The target was the bacterial REDY-like protein HapK.

Target sequence: MPKFKMLVLSNAVDARDEEFNRWYDEVHLRDVFRVPGVTGAERYRMRSGKGWKYLAIYELECDDPAAVERELMARAGTDAMQMTDAFDMQSFYMGSAELITPFRAA

Starting nanobody (VHH) sequence: QVQLVESGGGLVQAGGSLRLSCAASGIDFDSYIMAWYRQDPGKQRALVARIFGGWKPKYDDSVKGRFTISRDNAKNTVHLQMNSLKPEDTAVYYCNARSIFSAAQYWGQGTQVTVSS

Predicted starting complex, target first:
Amino acid sequence: MPKFKMLVLSNAVDARDEEFNRWYDEVHLRDVFRVPGVTGAERYRMRSGKGWKYLAIYELECDDPAAVERELMARAGTDAMQMTDAFDMQSFYMGSAELITPFRAA
Amino acid sequence: QVQLVESGGGLVQAGGSLRLSCAASGIDFDSYIMAWYRQDPGKQRALVARIFGGWKPKYDDSVKGRFTISRDNAKNTVHLQMNSLKPEDTAVYYCNARSIFSAAQYWGQGTQVTVSS
Repeated sequence: MPKFKMLVLSNAVDARDEEFNRWYDEVHLRDVFRVPGVTGAERYRMRSGKGWKYLAIYELECDDPAAVERELMARAGTDAMQMTDAFDMQSFYMGSAELITPFRAA
Repeated sequence: QVQLVESGGGLVQAGGSLRLSCAASGIDFDSYIMAWYRQDPGKQRALVARIFGGWKPKYDDSVKGRFTISRDNAKNTVHLQMNSLKPEDTAVYYCNARSIFSAAQYWGQGTQVTVSS
């Protein structure tokens, strides 16, 4: 099964970071894991760069990451994947990448 | 080529209604956040309403309860139902599309809404 990463760069609505992070960790990650092909998740607070405070990296094992993205988009905002008003919909970015070179320290 | 074409603007008396429409072509419509903005003379464009997928639509506080945004993915259109119009709603209204997969953003040419007392 091919391996990909799916990246979500996002912001909380101003002054609602605690609500955003609580929803993400307690609700959202579980809903994303129900999407077929999603096999892992890590969340990060950005320490450098501009425009986004948060990054989620998902591990995908699938033939077509576009199909995973479409399924996630179809669920978002429904009972299957309830979204918080603290998520800044105007600034988020989502994309996927294929592993081309694995490289590890010996 | 990407095109956003607004229609439905015009002159209406206070308390009346208008329905703005925006027809989109040249984009994968389902993957775009669709929005209406307004522009007052000499000011920056301001968000009026936005809609994406199954997410709860967002509205500027001044229009909540009076305006409703909706989209028809089969026809690649987004609409703004504008009820209980006030003279303060007079502006040029712009359709906007923002891709969730890239930096791509597109604007229509705008449609004038004029509300008389």

All structures and outcomes here were computed predictions, not measurements from an assay.

The first variant carried R98F in the binder's CDR3 (numbered sequentially along the chain, not by an antibody scheme) and was predicted to be deleterious. Neither it nor the starting design could be placed on the target with confidence, so no contacts explained the cost of trading arginine for an aromatic ring. The starting design remained the baseline.

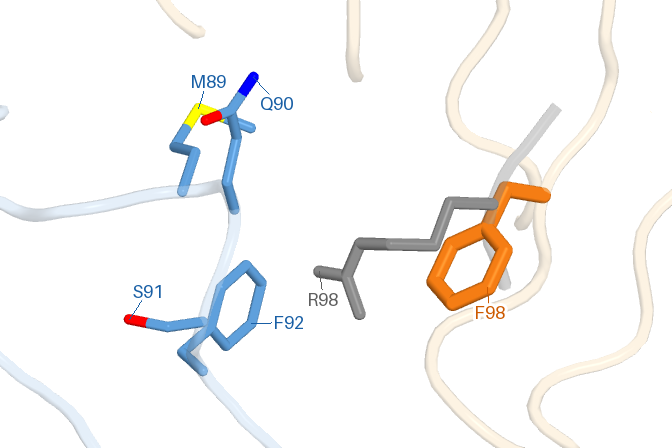
The binder's R98F change, with the old side chain in gray, the new one in orange, and target Met89, Gln90, Ser91 and Phe92 in blue. Each close-up shows one of several predicted models, with close polar atoms joined by dashes; the text goes by what most predictions agree on, which may be fewer bonds.

Together, F52L and W55F in CDR2 were predicted to be deleterious. Both changes made a large hydrophobic side chain smaller, which may have left less surface to bury, but the binding mode was uncertain before and after. Neither was kept.

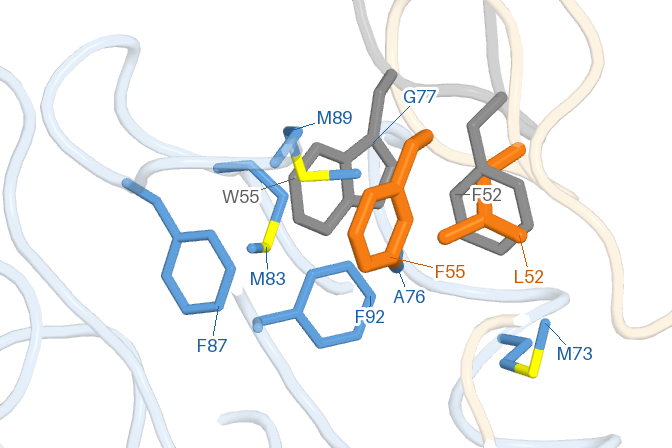
F52L and W55F, shown with target residues including Met73, Met83, Phe87, Met89 and Phe92.

The next variant combined K56H in CDR2 with I100W in CDR3, and it too was predicted to be deleterious. It largely removed a positive charge from one loop and added bulk to the other. Without a reliable model of the complex, the result had no structural explanation, and the baseline stood.

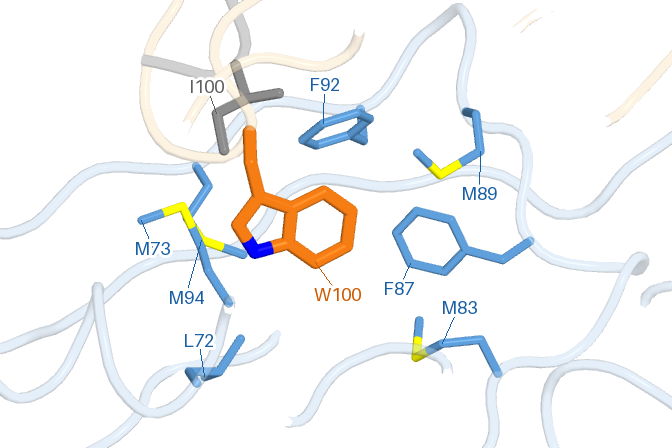
I100W, with target residues including Leu72, Met73, Phe92 and Met94.

Pairing R50K in CDR2 with F101L in CDR3 gave a deleterious prediction. The first change preserved the charge and the second preserved hydrophobic character, but the binder's position remained unresolved and their effects could not be separated. Both were dropped.

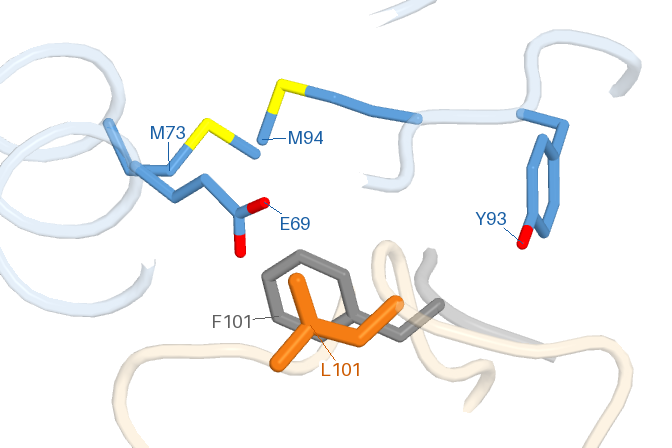
F101L beside target Glu69, Met73, Tyr93 and Met94.

F52V with R98Y was also predicted to be deleterious relative to the starting design. An aromatic ring was removed from CDR2 and another added to CDR3, again without a trustworthy placement to interpret, and the pair was set aside.

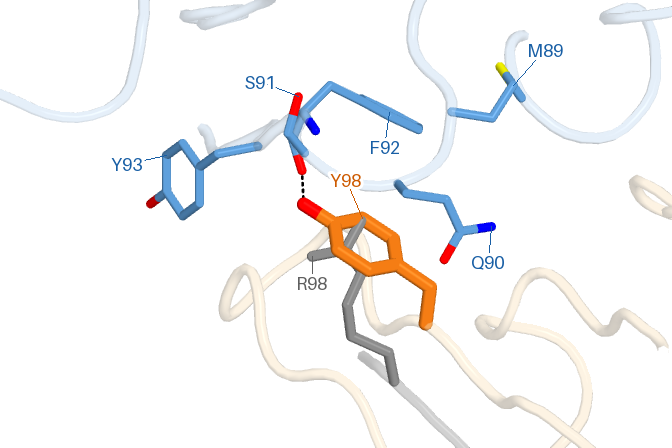
R98Y alongside the target stretch from Met89 to Tyr93.

K58Q, a single change in CDR2, was predicted to be strongly beneficial. The complex was now modelled with confidence, and binder Gln58 lay against target Met89. A neutral amide may have suited the surroundings of that methionine better than a charged lysine in this sequence, although the uncertain starting model allowed no direct comparison of contacts. This variant became the baseline.

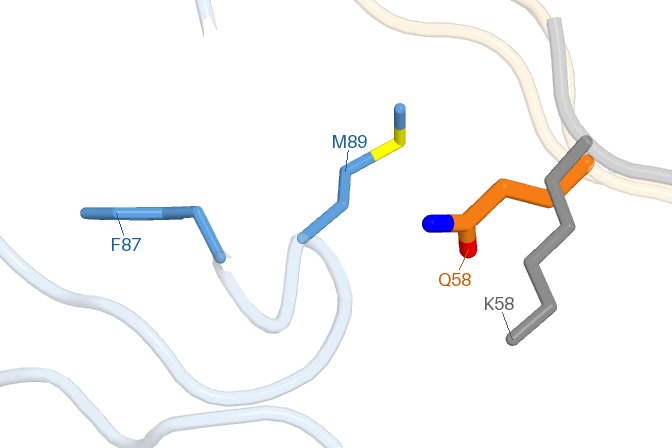
K58Q with target Phe87 and Met89.

On that baseline, S99A in CDR3 was predicted to be strongly deleterious. Binder Ser99 had only grazed target Tyr93, and alanine made no consistent contact, a difference too small to explain the result. The serine hydroxyl may have helped to shape the loop, so that its loss disturbed the neighboring residues. Serine was retained.

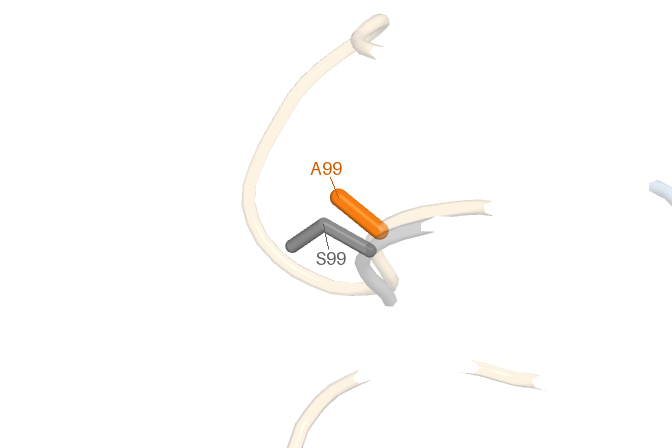
S99A in the binder, with no target residue near enough to be drawn.

F101L, this time on its own, was predicted to be deleterious. Binder Phe101 had rested against target Glu69, Met73 and Met94, whereas leucine reached only Met94. Binder Phe52 picked up a contact with target Met73, but this apparently did not make up for the loss of the broad ring. The change was not kept.

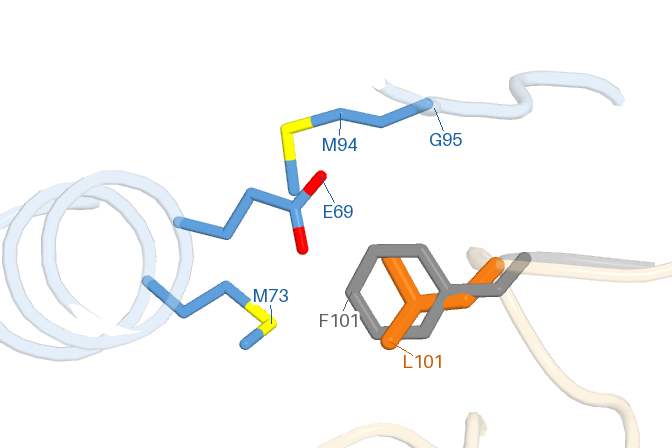
F101L with target Glu69, Met73, Met94 and Gly95.

For F101I at the same position, the prediction was strongly deleterious. In place of the phenylalanine's packing, isoleucine merely brushed target Tyr93 and Met94. It has the same volume as leucine but branches closer to the backbone, which probably made it harder to lay against this surface. Hydrophobicity alone seemed insufficient, and Phe101 stayed in the binder.

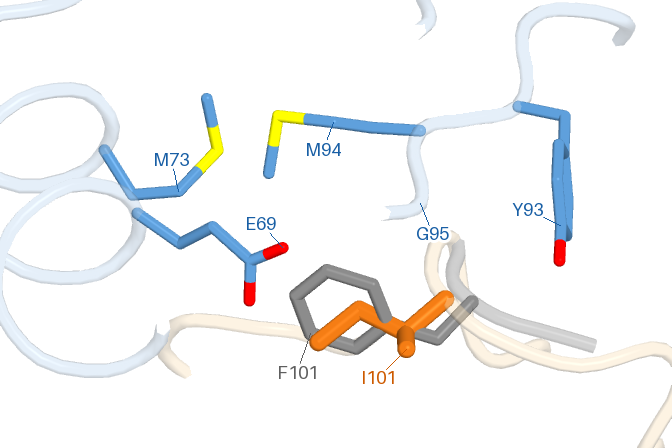
F101I among target Glu69, Met73, Tyr93, Met94 and Gly95.

The single change I100W was predicted to be strongly deleterious. In the baseline, binder Ile100 packed against target Met73, Phe92 and Met94, and its backbone was hydrogen-bonded to the backbone of Met94. With tryptophan, the binder could no longer be placed reliably. A likely reading is that the indole was too large for a spot where the main chains came so close. The baseline was unchanged.

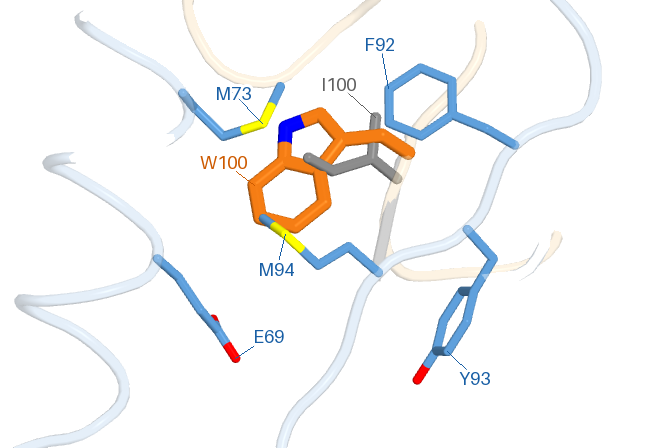
I100W with target Glu69, Met73, Phe92, Tyr93 and Met94.

A variant with D30S in CDR1 and S99D in CDR3 was predicted to be deleterious. Binder position 30 touched target Met73 only lightly as either residue, while Asp99 lost the faint contact that serine had made with target Tyr93. These small differences explained little. The result agreed with S99A in suggesting a preference for serine at 99, but D30S could also have contributed, and neither change went forward.

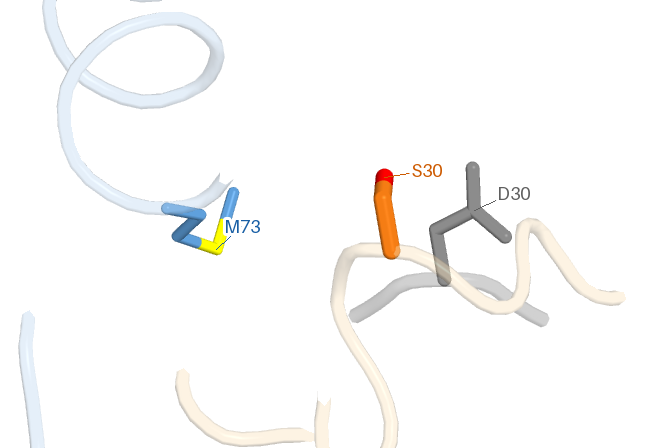
D30S next to target Met73.

F101Y was predicted to be neutral. Binder Tyr101 still packed against target Glu69 and Met94 and added a hydrogen bond to Glu69, but gave up the contact with Met73. Elsewhere, binder Phe52 met target Met73, and binder Lys56 formed a salt bridge with target Asp85. Set beside leucine and isoleucine, tyrosine suggested that the aromatic ring was what mattered here. The added polar contacts brought no net gain, so the baseline kept phenylalanine.

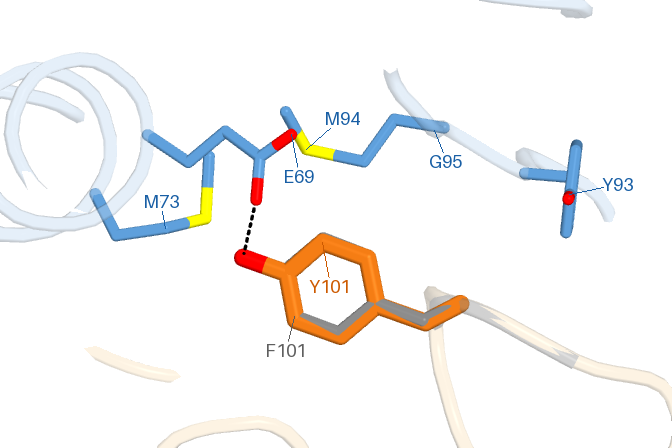
F101Y with target Glu69, Met73, Tyr93, Met94 and Gly95.

Combining I33S in CDR1 with F52K in CDR2 was predicted to be strongly deleterious. Binder Ile33 had leaned on target Met89, and binder Phe52 on both Met89 and Phe92, but the variant had no dependable binding mode. Putting a small polar residue and a charged one against this hydrophobic patch probably undid the packing, though the share of each change was unknown. Both were discarded.

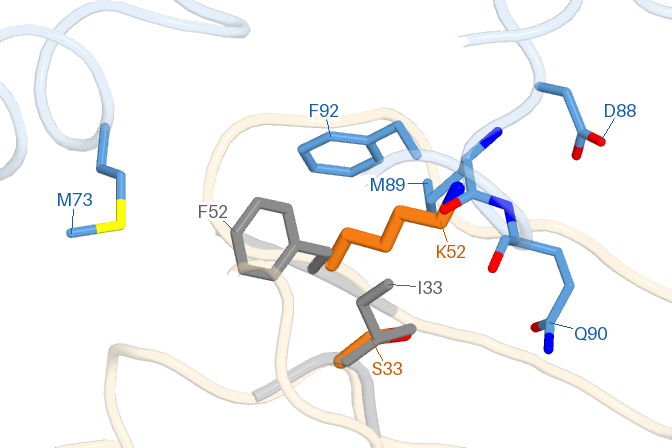
I33S and F52K, with the variant laid onto the earlier design's pose beside target Met73, Asp88, Met89, Gln90 and Phe92.

R50I and G54A, both in CDR2, were jointly predicted to be beneficial. Binder Ile50 preserved the arginine's packing against target Met89 and Gln90 but lost its hydrogen bond to Gln90. That glutamine instead formed a hydrogen bond with Tyr37 and packed against Leu47, both in the binder's framework. Binder Ala54 settled against target Gly77, where glycine had only skimmed Ala76 and Gly77. Meanwhile, binder Ile33 and Phe52 lost their contacts with target Met89, and Phe52 gained one with target Met73.

The shorter side chain at 50 may have let the framework approach the target, and the methyl group at 54 may have filled a small gap. Neither change was tested alone, so the credit belonged to the pair, which joined K58Q in the new baseline.

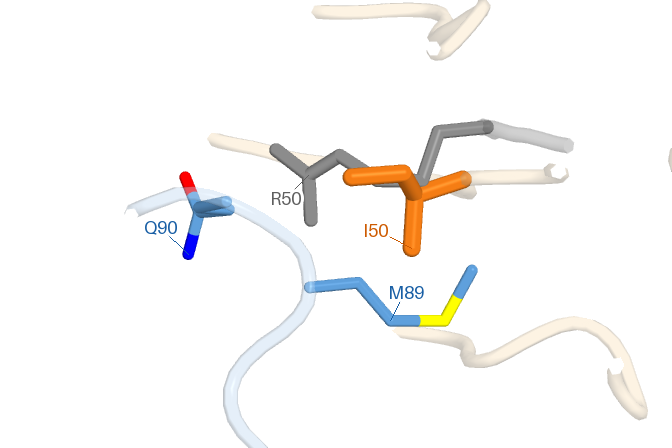
R50I with target Met89 and Gln90.

Q58L together with R98G was predicted to be strongly deleterious. Binder Leu58 still lay against target Met89 but could not make the hydrogen bond that Gln58 offered to the backbone of target Phe87 in this baseline. Binder Arg98 had been hydrogen-bonded to the target backbone at Met89, Gln90 and Phe92 and also to Tyr93, while packing against Ser91 and Tyr93. Glycine retained none of this.

An arginine can donate hydrogen bonds to several backbone carbonyls at once, so its removal was plausibly the larger loss, although this variant did not isolate it. Neither change was adopted.

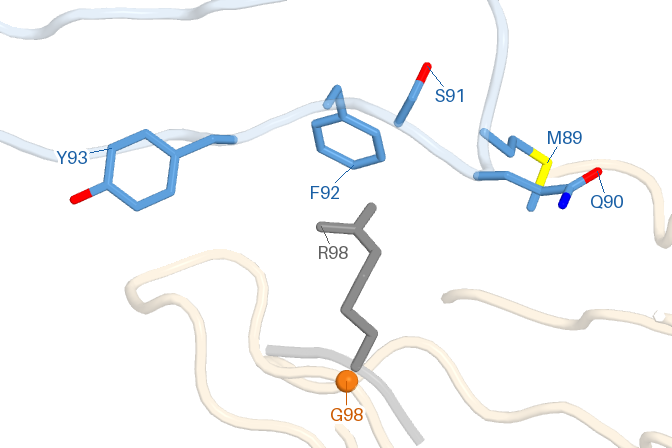
R98G beside target Met89, Gln90, Ser91, Phe92 and Tyr93.

For I33T with I50M, the predicted effect was deleterious. Binder position 33 switched from target Phe92, its partner in the current baseline, to Met89, while binder Met50 touched target Met89 and Gln90 as isoleucine had. Binder Phe52 regained target Met89, and binder Phe101 gained a backbone hydrogen bond to target Tyr93. However, binder Leu47 came away from target Gln90, and binder Arg98 from target Tyr93. The longer methionine or the more polar threonine may have shifted the fit, but these mixed effects pointed to no single cause. The baseline stood.

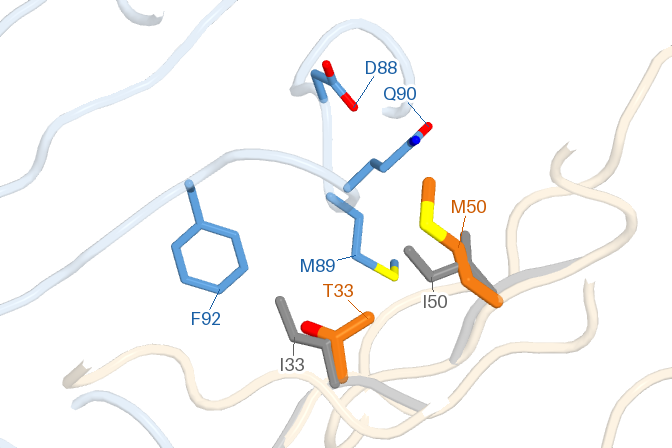
I33T and I50M with target Asp88, Met89, Gln90 and Phe92.

I33V combined with Q58K, which restored the starting lysine, was predicted to be beneficial. Binder Val33 maintained the contact with target Phe92 using a smaller hydrophobic side chain. Binder Lys58 kept the glutamine's hydrogen bond to the target's Phe87 backbone and its packing against Met89. It also reached target Asp85, packing against it and hydrogen-bonding to its backbone. In exchange, binder Arg98 lost its contacts with target Tyr93, and binder Ile100 no longer packed against target Met94.

Lysine's longer reach toward an acidic loop may have helped, although its effect could not be separated from that of valine. Since replacing the same lysine had been strongly favorable earlier, the preference at 58 probably depended on the surrounding sequence. Both changes entered the baseline.

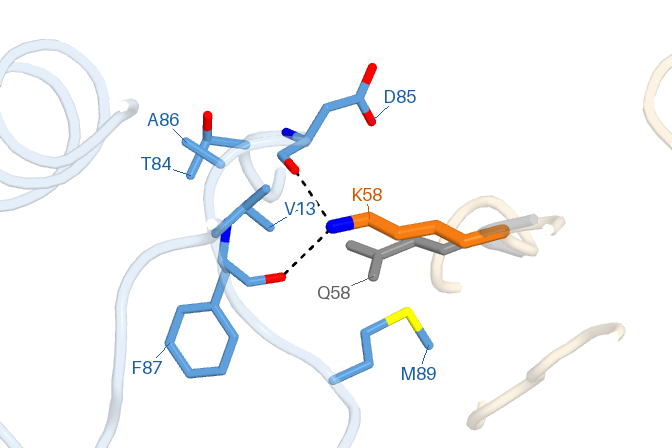
Q58K with target residues including Thr84, Asp85, Ala86, Phe87 and Met89.

K56R in CDR2 was predicted to be neutral. Binder Lys56 had formed a salt bridge with target Asp85, whereas arginine made only glancing contact with Asp85 and Met89. The bridge therefore seemed to contribute little, at least while a positive charge stayed nearby. Lysine was retained.

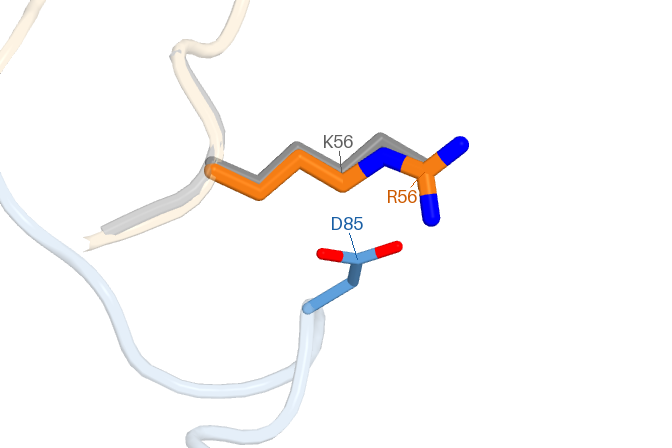
K56R beside target Asp85.

The best design overall was the baseline reached with I33V and Q58K. Because position 58 had returned to lysine, it differed from the start only by I33V, R50I and G54A. Together these were predicted to be strongly beneficial, and the interface was modelled with confidence.

Final nanobody sequence: QVQLVESGGGLVQAGGSLRLSCAASGIDFDSYVMAWYRQDPGKQRALVAIIFGAWKPKYDDSVKGRFTISRDNAKNTVHLQMNSLKPEDTAVYYCNARSIFSAAQYWGQGTQVTVSS

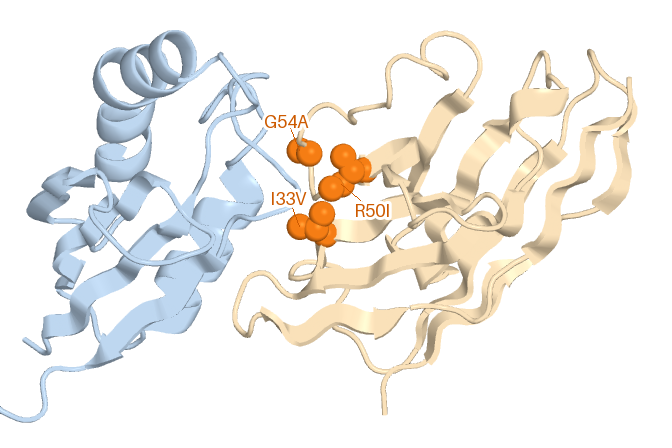
The whole final complex, with the target in pale blue, the binder in pale orange, and the I33V, R50I and G54A side chains as orange spheres.

The predictions favored a binder that covered the target's hydrophobic surface around Met73, Met89, Phe92 and Met94 with nonpolar side chains of fitting size. In the binder's CDR3, that meant isoleucine at 100, with its backbone paired to target Met94, and phenylalanine or tyrosine at 101. In CDR2, Phe52 covered target Met73 and Phe92, while binder Trp55 spread across target Ala76, Met83, Phe87, Met89 and Phe92, though neither ring was varied alone. Compact residues completed the packing, with valine at 33, isoleucine at 50 and alanine at 54 each favored as part of a pair.

Around this patch, the favored polar contacts ran largely to the target's backbone, from binder Arg98 to Met89, Gln90 and Phe92, and from binder Lys58 to Asp85 and Phe87. Position 58 suited a long hydrogen-bond donor, glutamine or lysine according to context. Framework Tyr37 and Leu47 held target Gln90, and binder position 56 accepted lysine or arginine. The predictions argued against tryptophan at 100, leucine or isoleucine at 101, and replacing Ser99 despite its slight contact. Mostly on the evidence of paired changes, they also disfavored removing Arg98, shrinking the rings at 52 and 55, and placing polar or charged side chains at 33 and 52.